The surface this antibody Fv covers is a patch of strands and loops, running out to the C-terminal tail, on a halobacterial output domain-containing protein from Natrialbaceae. Every structure and outcome here reflects a computed view of the interface, not a laboratory measurement.

Target sequence: MARRLQLRDWDALVEELRRFGESGDVTADADSIRLNFGAGSVELERGGHVSTGMALHTFEYDGDASIVVDHDAGSLTIESGSVTYTFRRPGG

Starting design: VH: QVQLVQSGAEVKKPGASVKVSCKASGYTFTGYNINWVRQATGQGLEWMGWINPNSGKTGYAQKFQGRVTMTRNTSISTAYMELSSLRSEDTAVYYCARVADRIDSNGLDYWGQGTTVTVSS VL: QSVLTQPPSVSAAPGQKVTISCSGSSSNIGASYVSWYQQLPGTAPKLLIYDDDERPSGIPDRFSGSKSGTSATLGITGLQTGDEADYYCGTGDAKLKGTYVFGGGTKLTVL

Predicted complex (target, then binder):
């Protein structure tokens, strides 16, 4: 089941992202979390920054955002206004 | 129709640099990373790196780190790859290629025609 | 060191089926999506399959992709003489800091 969280729901979001990132390396401090899957990565900052990287592509966004975490699909969807971007966890 | 058109063939001496251009048309240039891939005669494909045309950020294969520079000019929808300190083993066809889906894909769907770079003494 | 391994060549008669394997490791095929490319003689590569098993628009369904564990397979049915080409797999590699790697290539001959 997918779960929608805001960047301002930081503690809950970090808990979901640690679970999402279990197949990779998770590094977090009070204001940031980075998931490193090797072939892909995600970084979120509490203050309103999202970046993702894949072998062939990158995405960056500054501002408030909604993060949809879908553990079954292996995806994170970043939504803000008219912007929608989906990061697909390498390996599923 | 999406099209990537590359600059013409180059002949260089060892130690020189080469800069290959890749002009994009038929799509929003800033929406898709441009990747560079080379192929020596009779050999396989070798990935060199990418540039994000919107931000200008790059990611390079470690083999080329320090010798390759990828840039772009968004006003003319053109990406560039410069390889310095050329050696004979850099003789190859150099391709630019676009990422297959706008943001979340792992494939190169449109390729330039290739640019032959010959490095000879 | 993990390199994507493909057979150097395969052959089959027109109308037959062929498969092309791509063997890798947990750091590449096992951790990332696989693409397949066709390179006809004297031309640039062309994407056949992305994201393990997706076909771009214009690629007929006689081309298929699949992945199991650390291996990927390209299937081609109804072989035509125009399918003679080099075929490459490609994927991301987690061990090399999110770089992309290609297999060594497979030459398909249609006899």
């Amino acid at each position: 089941m997918a779960r929608r969280l805001q960047l301002r729901d930081w503690d809950a979001l970090v808990e979901e992202l640690r679970r999402f990132g279990e197949s990779g390396d998770v590094t977090a401090d009070a204001d940031s979390i980075r998931l490193n899957f090797g072939a892909g990565s995600v970084e979120l900052e509490r203050g309103g920054h999202v970046s993702t990287g894949m072998a062939l592509h990158t995405f960056e966004y500054d501002g408030d955002a909604s993060i949809v975490v879908d553990h079954d699909a292996g995806s994170l969807t970043i939504e803000s206004g008219s912007v929608t971007y989906t990061f697909r966890r390498p390996g599923g | 129709q999406v099209q990537l058109v590359q600059s013409g063939a180059e002949v260089k001496k060892p130690g020189a640099s080469v800069k290959v251009s890749c002009k994009a048309s038929g799509y929003t240039f800033t929406g898709y990373n441009i990747n560079w891939v080379r192929q020596a005669t009779g050999q396989g494909l070798e990935w060199m790196g990418w540039i994000n045309p919107n931000s200008g950020k790059t990611g390079y294969a470690q083999k080329f780190q320090g010798r390759v520079t990828m840039t772009r000019n968004t006003s003319i929808s053109t990406a560039y790859m410069e390889l310095s300190s050329l050696r004979s083993e850099d003789t190859a066809v150099y391709y630019c290629a676009r990422v297959a889906d706008r943001i979340d894909s792992n494939g190169l769907d449109y390729w330039g025609q290739g640019t032959t770079v010959t490095v000879s003494s | 060191q993990s390199v994507l391994t493909q057979p150097p060549s395969v052959s089959a008669a027109p109308g037959q089926k062929v498969t092309i394997s791509c063997s890798g490791s947990s750091s590449n095929i096992g951790a990332s999506y696989v693409s397949w490319y066709q390179q006809l003689p004297g031309t640039a590569p062309k994407l056949l399959i992305y994201d393990d098993d997706e076909r771009p628009s214009g690629i007929p369904d006689r081309f298929s992709g699949s992945k199991s564990g650390t291996s990927a397979t390209l299937g081609i049915t109804g072989l035509q003489t125009g399918d003679e080409a080099d075929y490459y797999c490609g994927t991301g590699d987690a061990k090399l800091k999110g770089t992309y790697v290609f297999g060594g290539g497979t030459k398909l001959t249609v006899l």

Binder residues are marked heavy or light, and numbering runs sequentially along each chain. Each round builds on the current lead, initially the starting design.

## Round 1: Light 32

Light Ser32Ile replaces a CDR-L1 serine that grazes target Ala39 and Pro90. Is the variant a weaker or stronger partner?

Result: Weaker, the prediction suggests. No reliable pose emerges, but the larger, greasier side chain may fit this edge poorly.

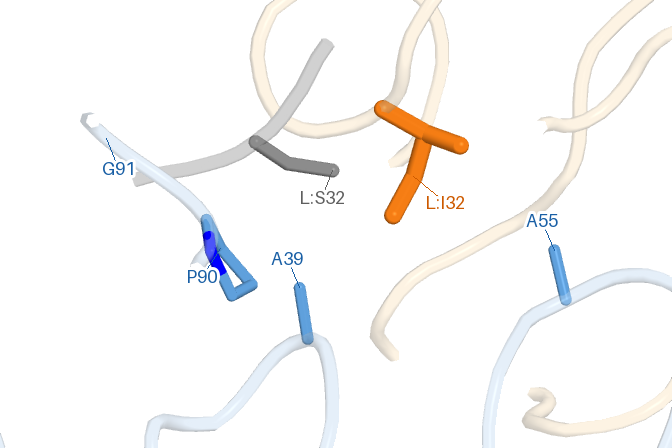
Light Ser32Ile, with the old side chain gray, the new one orange, and target Ala39, Ala55, Pro90 and Gly91 blue. Here and below, any dashes link polar atoms that lie close in one sampled model; only those that persist from model to model count as bonds in the text.

## Round 2: Two light loops

Light Gly30Ala, Tyr33Phe, Thr99Ser and Tyr100Lys arrive together. Light Gly30 and Thr99 brush target Gly91 and Ala55, respectively; light Tyr33 rests against target Arg88, and light Tyr100 against target Ala55 and Leu56. What would you expect?

Result: Expect weaker binding, likely. The binder's placement is uncertain, and no single substitution can be blamed.

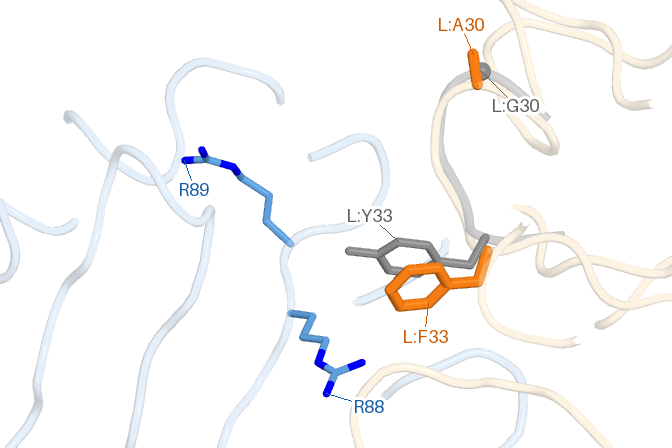
Light Tyr33Phe and Gly30Ala, overlaid on the earlier pose, with target Arg88 and Arg89.

## Round 3: Light 94

Light Ala94Val enlarges a CDR-L3 residue sitting against target Gly38. Is complex formation favored or disfavored?

Result: Disfavored, in the model. There is no dependable structure, though valine's branch may crowd the target loop.

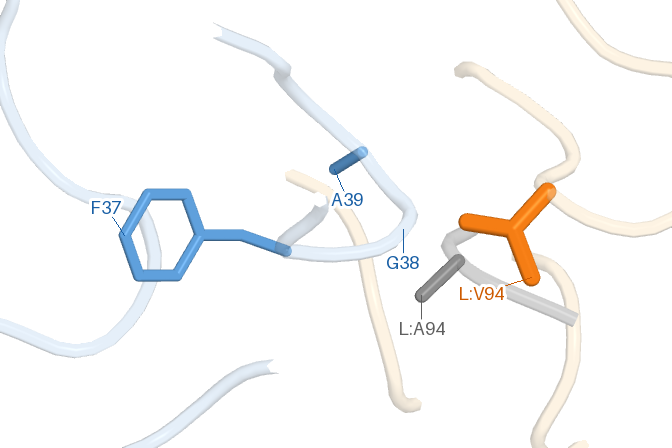
Light Ala94Val beside target Phe37, Gly38 and Ala39.

## Round 4: Heavy 57

Heavy Lys57Asn replaces a CDR-H2 lysine that forms a salt bridge with target Glu60. Where does the variant land relative to the current lead?

Result: Below it, by prediction, so the starting design stays. The pose is unresolved, but neutral asparagine cannot form a salt bridge, a plausible cost.

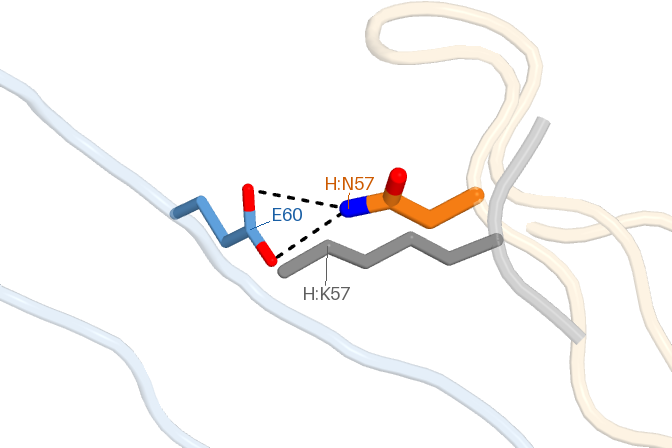
Heavy Lys57Asn beside target Glu60.

## Round 5: Heavy 102

Heavy Arg102Glu reverses the charge of a CDR-H3 residue with no consistent target contact. Does that make a weaker or stronger partner?

Result: Stronger, the prediction suggests, and it becomes the current lead. The glutamate also lacks a regular partner, so contacts do not explain the gain.

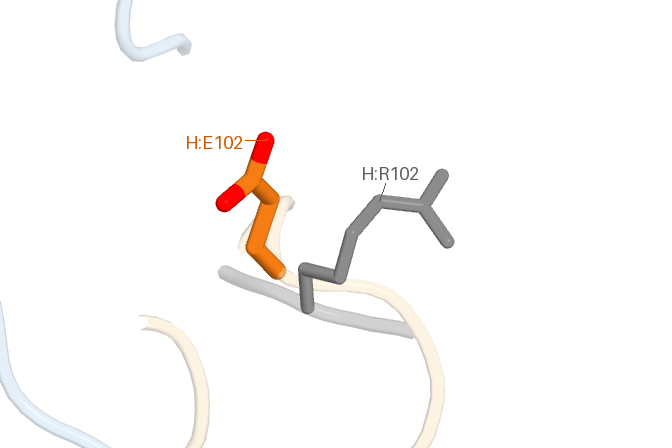
Heavy Arg102Glu, with no target residue close enough to draw.

## Round 6: Heavy 105

Heavy Ser105Trp puts a large ring where a CDR-H3 serine just reaches target His57. What would you expect against the target?

Result: Expect much stronger binding, probably; the substitution carries forward. Tryptophan lies against target His57 and Tyr85, likely covering surface that serine leaves open. Light Tyr33 gains a hydrogen bond to target Arg88 but leaves target Met54. Heavy Asn33 loses its bond to the target Leu56 backbone, and heavy Ile103 its contact with target Thr86.

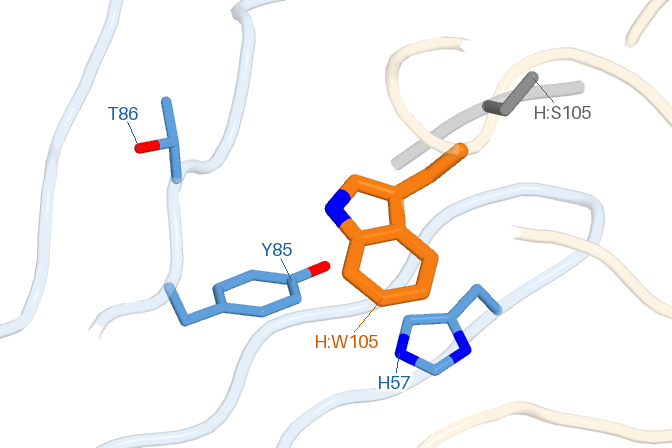
Heavy Ser105Trp with target His57, Tyr85 and Thr86.

## Round 7: Four loops

Heavy Asn33Glu, Ser55Ala and Trp105Leu accompany light Lys97Arg. Heavy Asn33 hydrogen-bonds to target His57 and Thr58, and heavy Trp105 covers target His57 and Tyr85. Heavy Ser55 skims target Glu60, and light Lys97 target Gly38. Is complex formation favored or disfavored?

Result: Strongly disfavored, in the model. No trustworthy pose emerges. Disrupted hydrogen bonds and lost ring packing are both plausible, but cannot be separated here.

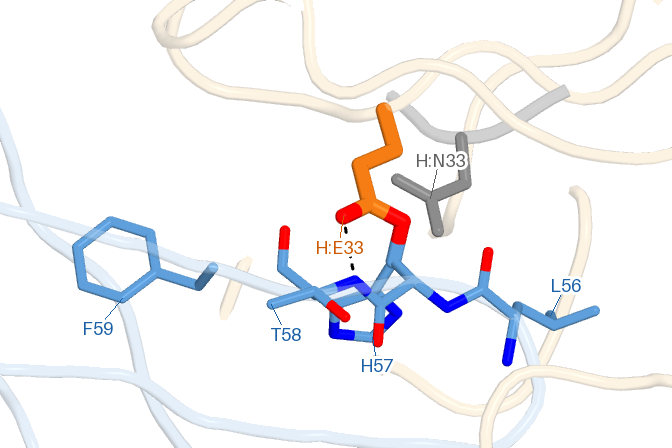
Heavy Asn33Glu with target Leu56, His57, Thr58 and Phe59.

## Round 8: Heavy 99

Heavy Val99Ala shortens a CDR-H3 side chain nestled against target Leu56 and His57. Where does it land relative to the current lead?

Result: Below it, by prediction. Alanine still touches target Leu56 but no longer His57, suggesting that valine's extra methyl groups fill useful space.

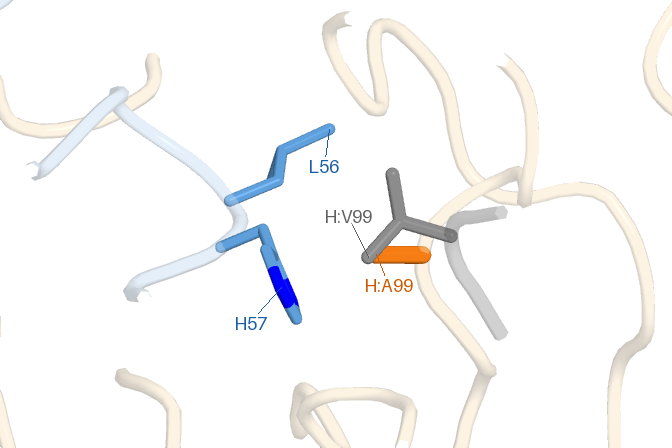
Heavy Val99Ala with target Leu56 and His57.

## Round 9: Heavy 105

Heavy Trp105Phe changes the ring lying against target His57 and Tyr85. Is this a weaker or stronger partner?

Result: Weaker, the prediction suggests. Phenylalanine meets the same residues, so contacts alone do not explain the drop. Its smaller, less polar ring may match them less well.

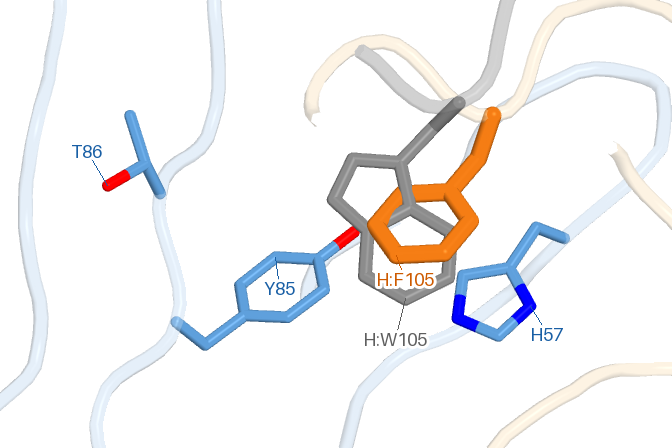
Heavy Trp105Phe with target His57, Tyr85 and Thr86.

## Round 10: Heavy 33

Heavy Asn33Leu replaces the CDR-H1 asparagine that presses against target His57 and hydrogen-bonds to it and Thr58. What would you expect?

Result: Expect much weaker binding, likely. The binder cannot be placed reliably. Leucine is similar in size but its side chain cannot hydrogen-bond, which points to the amide's importance.

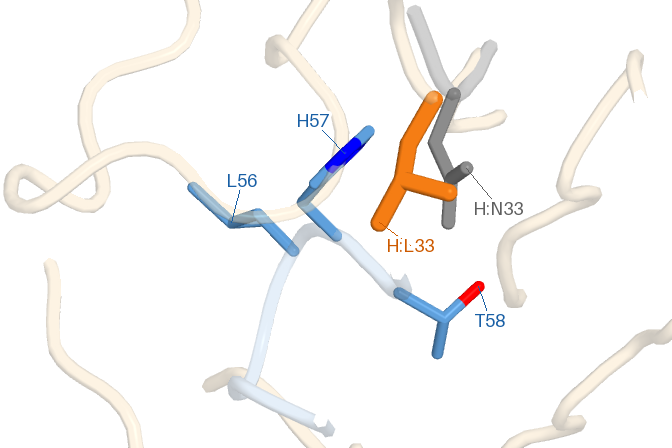
Heavy Asn33Leu, overlaid on the earlier pose, with target Leu56, His57 and Thr58.

## Round 11: Both CDR3 loops

Heavy Ile103Pro, Trp105Glu and Asn106Tyr accompany light Gly98Asn. Heavy Ile103 has no consistent contact, heavy Trp105 covers target His57 and Tyr85, and heavy Asn106 grazes target Met54, Leu56 and Arg88. Light Gly98 brushes target Gly38, Ala39 and Ala55. Is complex formation favored or disfavored?

Result: Favored, in the model, and all four carry forward. Heavy Pro103 meets target Thr86 and bonds through its backbone to target Arg88. Heavy Glu105 touches target Met54, His57 and Tyr85, hydrogen-bonding to the last. Heavy Tyr106 lies against target Met54 and Pro90 and bonds to the target Arg88 backbone. Light Asn98 only skims target Ala55.

Nearby, heavy Glu102 now reaches target Tyr85 and Thr86, and light Tyr33 bonds to the target Gly92 backbone, while heavy Asp104 loses its packing against target Arg88. The wider hydrogen-bond network may explain the gain, though no substitution earns individual credit.

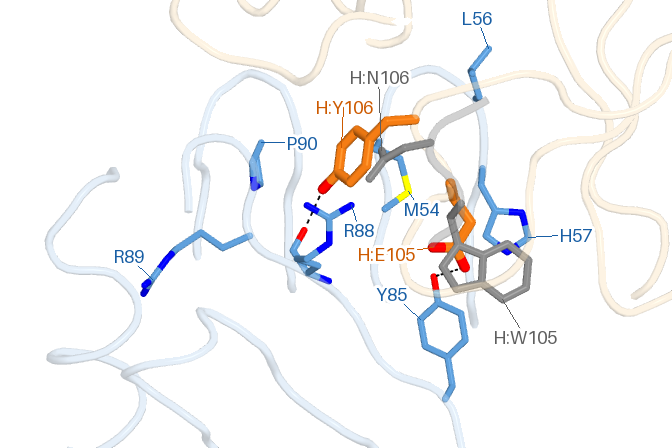
Heavy Trp105Glu and Asn106Tyr with target residues including Met54, His57, Tyr85, Arg88 and Pro90.

## Round 12: Heavy 102

Heavy Glu102Asn replaces the glutamate that touches target Tyr85 and hydrogen-bonds to the target Thr86 backbone. Where does it land relative to the current lead?

Result: Above it, by prediction, and it takes over. Asparagine keeps both interactions and adds packing against target Thr86, while heavy Pro103 settles against target Arg88. The shorter, neutral side chain may let the loop sit closer.

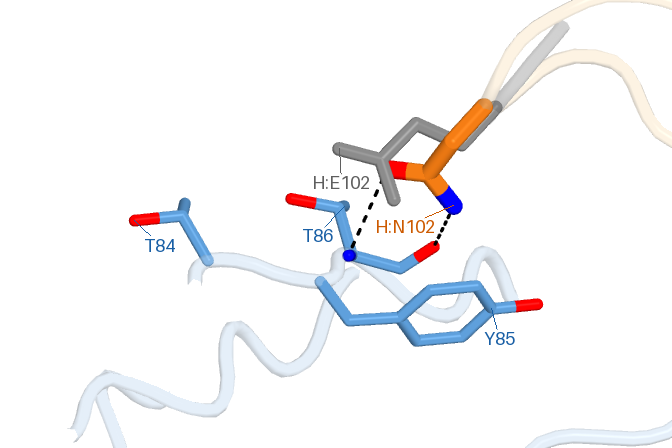
Heavy Glu102Asn with target Thr84, Tyr85 and Thr86.

## Round 13: Light 100

Light Tyr100Asn replaces the CDR-L3 ring resting on target Ala55 and Leu56. Is the variant a weaker or stronger partner?

Result: Much weaker, the prediction suggests. The pose is uncertain, but a small polar amide probably covers these nonpolar residues poorly.

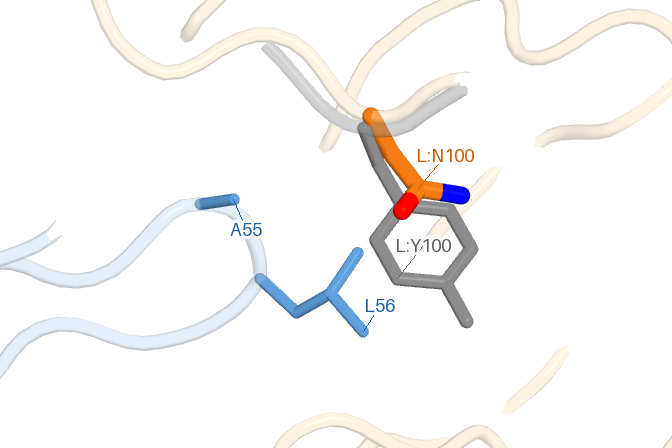
Light Tyr100Asn with target Ala55 and Leu56.

## Round 14: Heavy 105

Heavy Glu105His replaces the glutamate that lies against target His57 and Tyr85 and hydrogen-bonds to the latter. What would you expect?

Result: Expect much weaker binding, likely. Histidine keeps both neighbors but loses the hydrogen bond, although heavy Asn33 gains one to target Thr58. The remodeled loop may depend on glutamate's bond or charge, even though tryptophan serves the earlier loop without either.

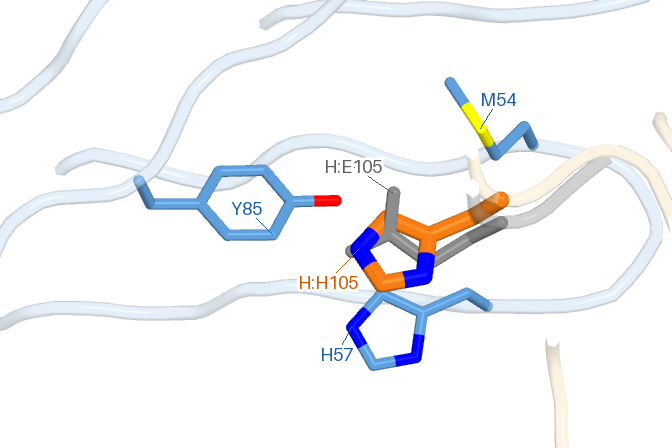
Heavy Glu105His with target Met54, His57 and Tyr85.

## Round 15: Light 100

Light Tyr100Ile swaps the ring on target Ala55 and Leu56 for a branched, nonpolar side chain. Is complex formation favored or disfavored?

Result: Strongly disfavored, in the model, with no dependable pose. Considered alongside asparagine, this suggests that tyrosine's reach and flat shape matter beyond simple greasiness.

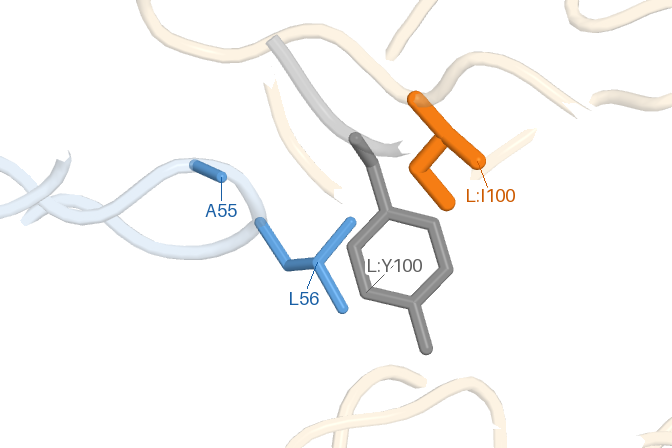
Light Tyr100Ile with target Ala55 and Leu56.

## What this target wants

The best design comes from round 12 and is predicted to be far better than the start. It carries heavy Arg102Asn, Ile103Pro, Ser105Glu and Asn106Tyr, plus light Gly98Asn.

Final design: VH: QVQLVQSGAEVKKPGASVKVSCKASGYTFTGYNINWVRQATGQGLEWMGWINPNSGKTGYAQKFQGRVTMTRNTSISTAYMELSSLRSEDTAVYYCARVADNPDEYGLDYWGQGTTVTVSS VL: QSVLTQPPSVSAAPGQKVTISCSGSSSNIGASYVSWYQQLPGTAPKLLIYDDDERPSGIPDRFSGSKSGTSATLGITGLQTGDEADYYCGTGDAKLKNTYVFGGGTKLTVL

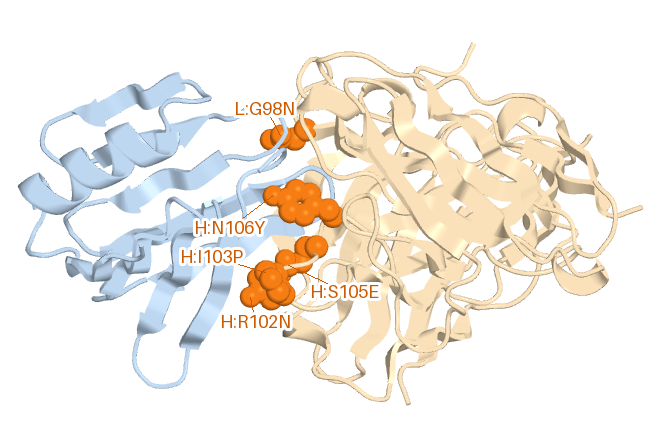
The final complex, with the target pale blue, the binder pale orange and side chains that differ from the start as orange spheres.

The predictions favor snug packing around target Ala55, Leu56 and His57, with tyrosine at light 100 and valine at heavy 99, alongside a hydrogen-bonding asparagine at heavy 33. Heavy Asn35, Trp50, Asn52 and Leu108 also contact this stretch or neighboring target Thr58, but go untested.

Along target Tyr85 to Pro90, they favor a CDR-H3 that combines packing with hydrogen bonds: a short amide at heavy 102 and glutamate at heavy 105, with heavy Pro103 and Tyr106 supported only as part of a group. Opposite charges complete the modeled interface. Heavy Lys57 pairs with target Glu60, and the untested heavy Asp104 and light Asp51 pair with target Arg88.

The predictions argue against branched bulk at light 32 or 94, shrinking heavy 99, and trading heavy Lys57 for a neutral amide. Among single substitutions, they penalize most heavily the loss of the amide at heavy 33, the glutamate at heavy 105 or the aromatic ring at light 100.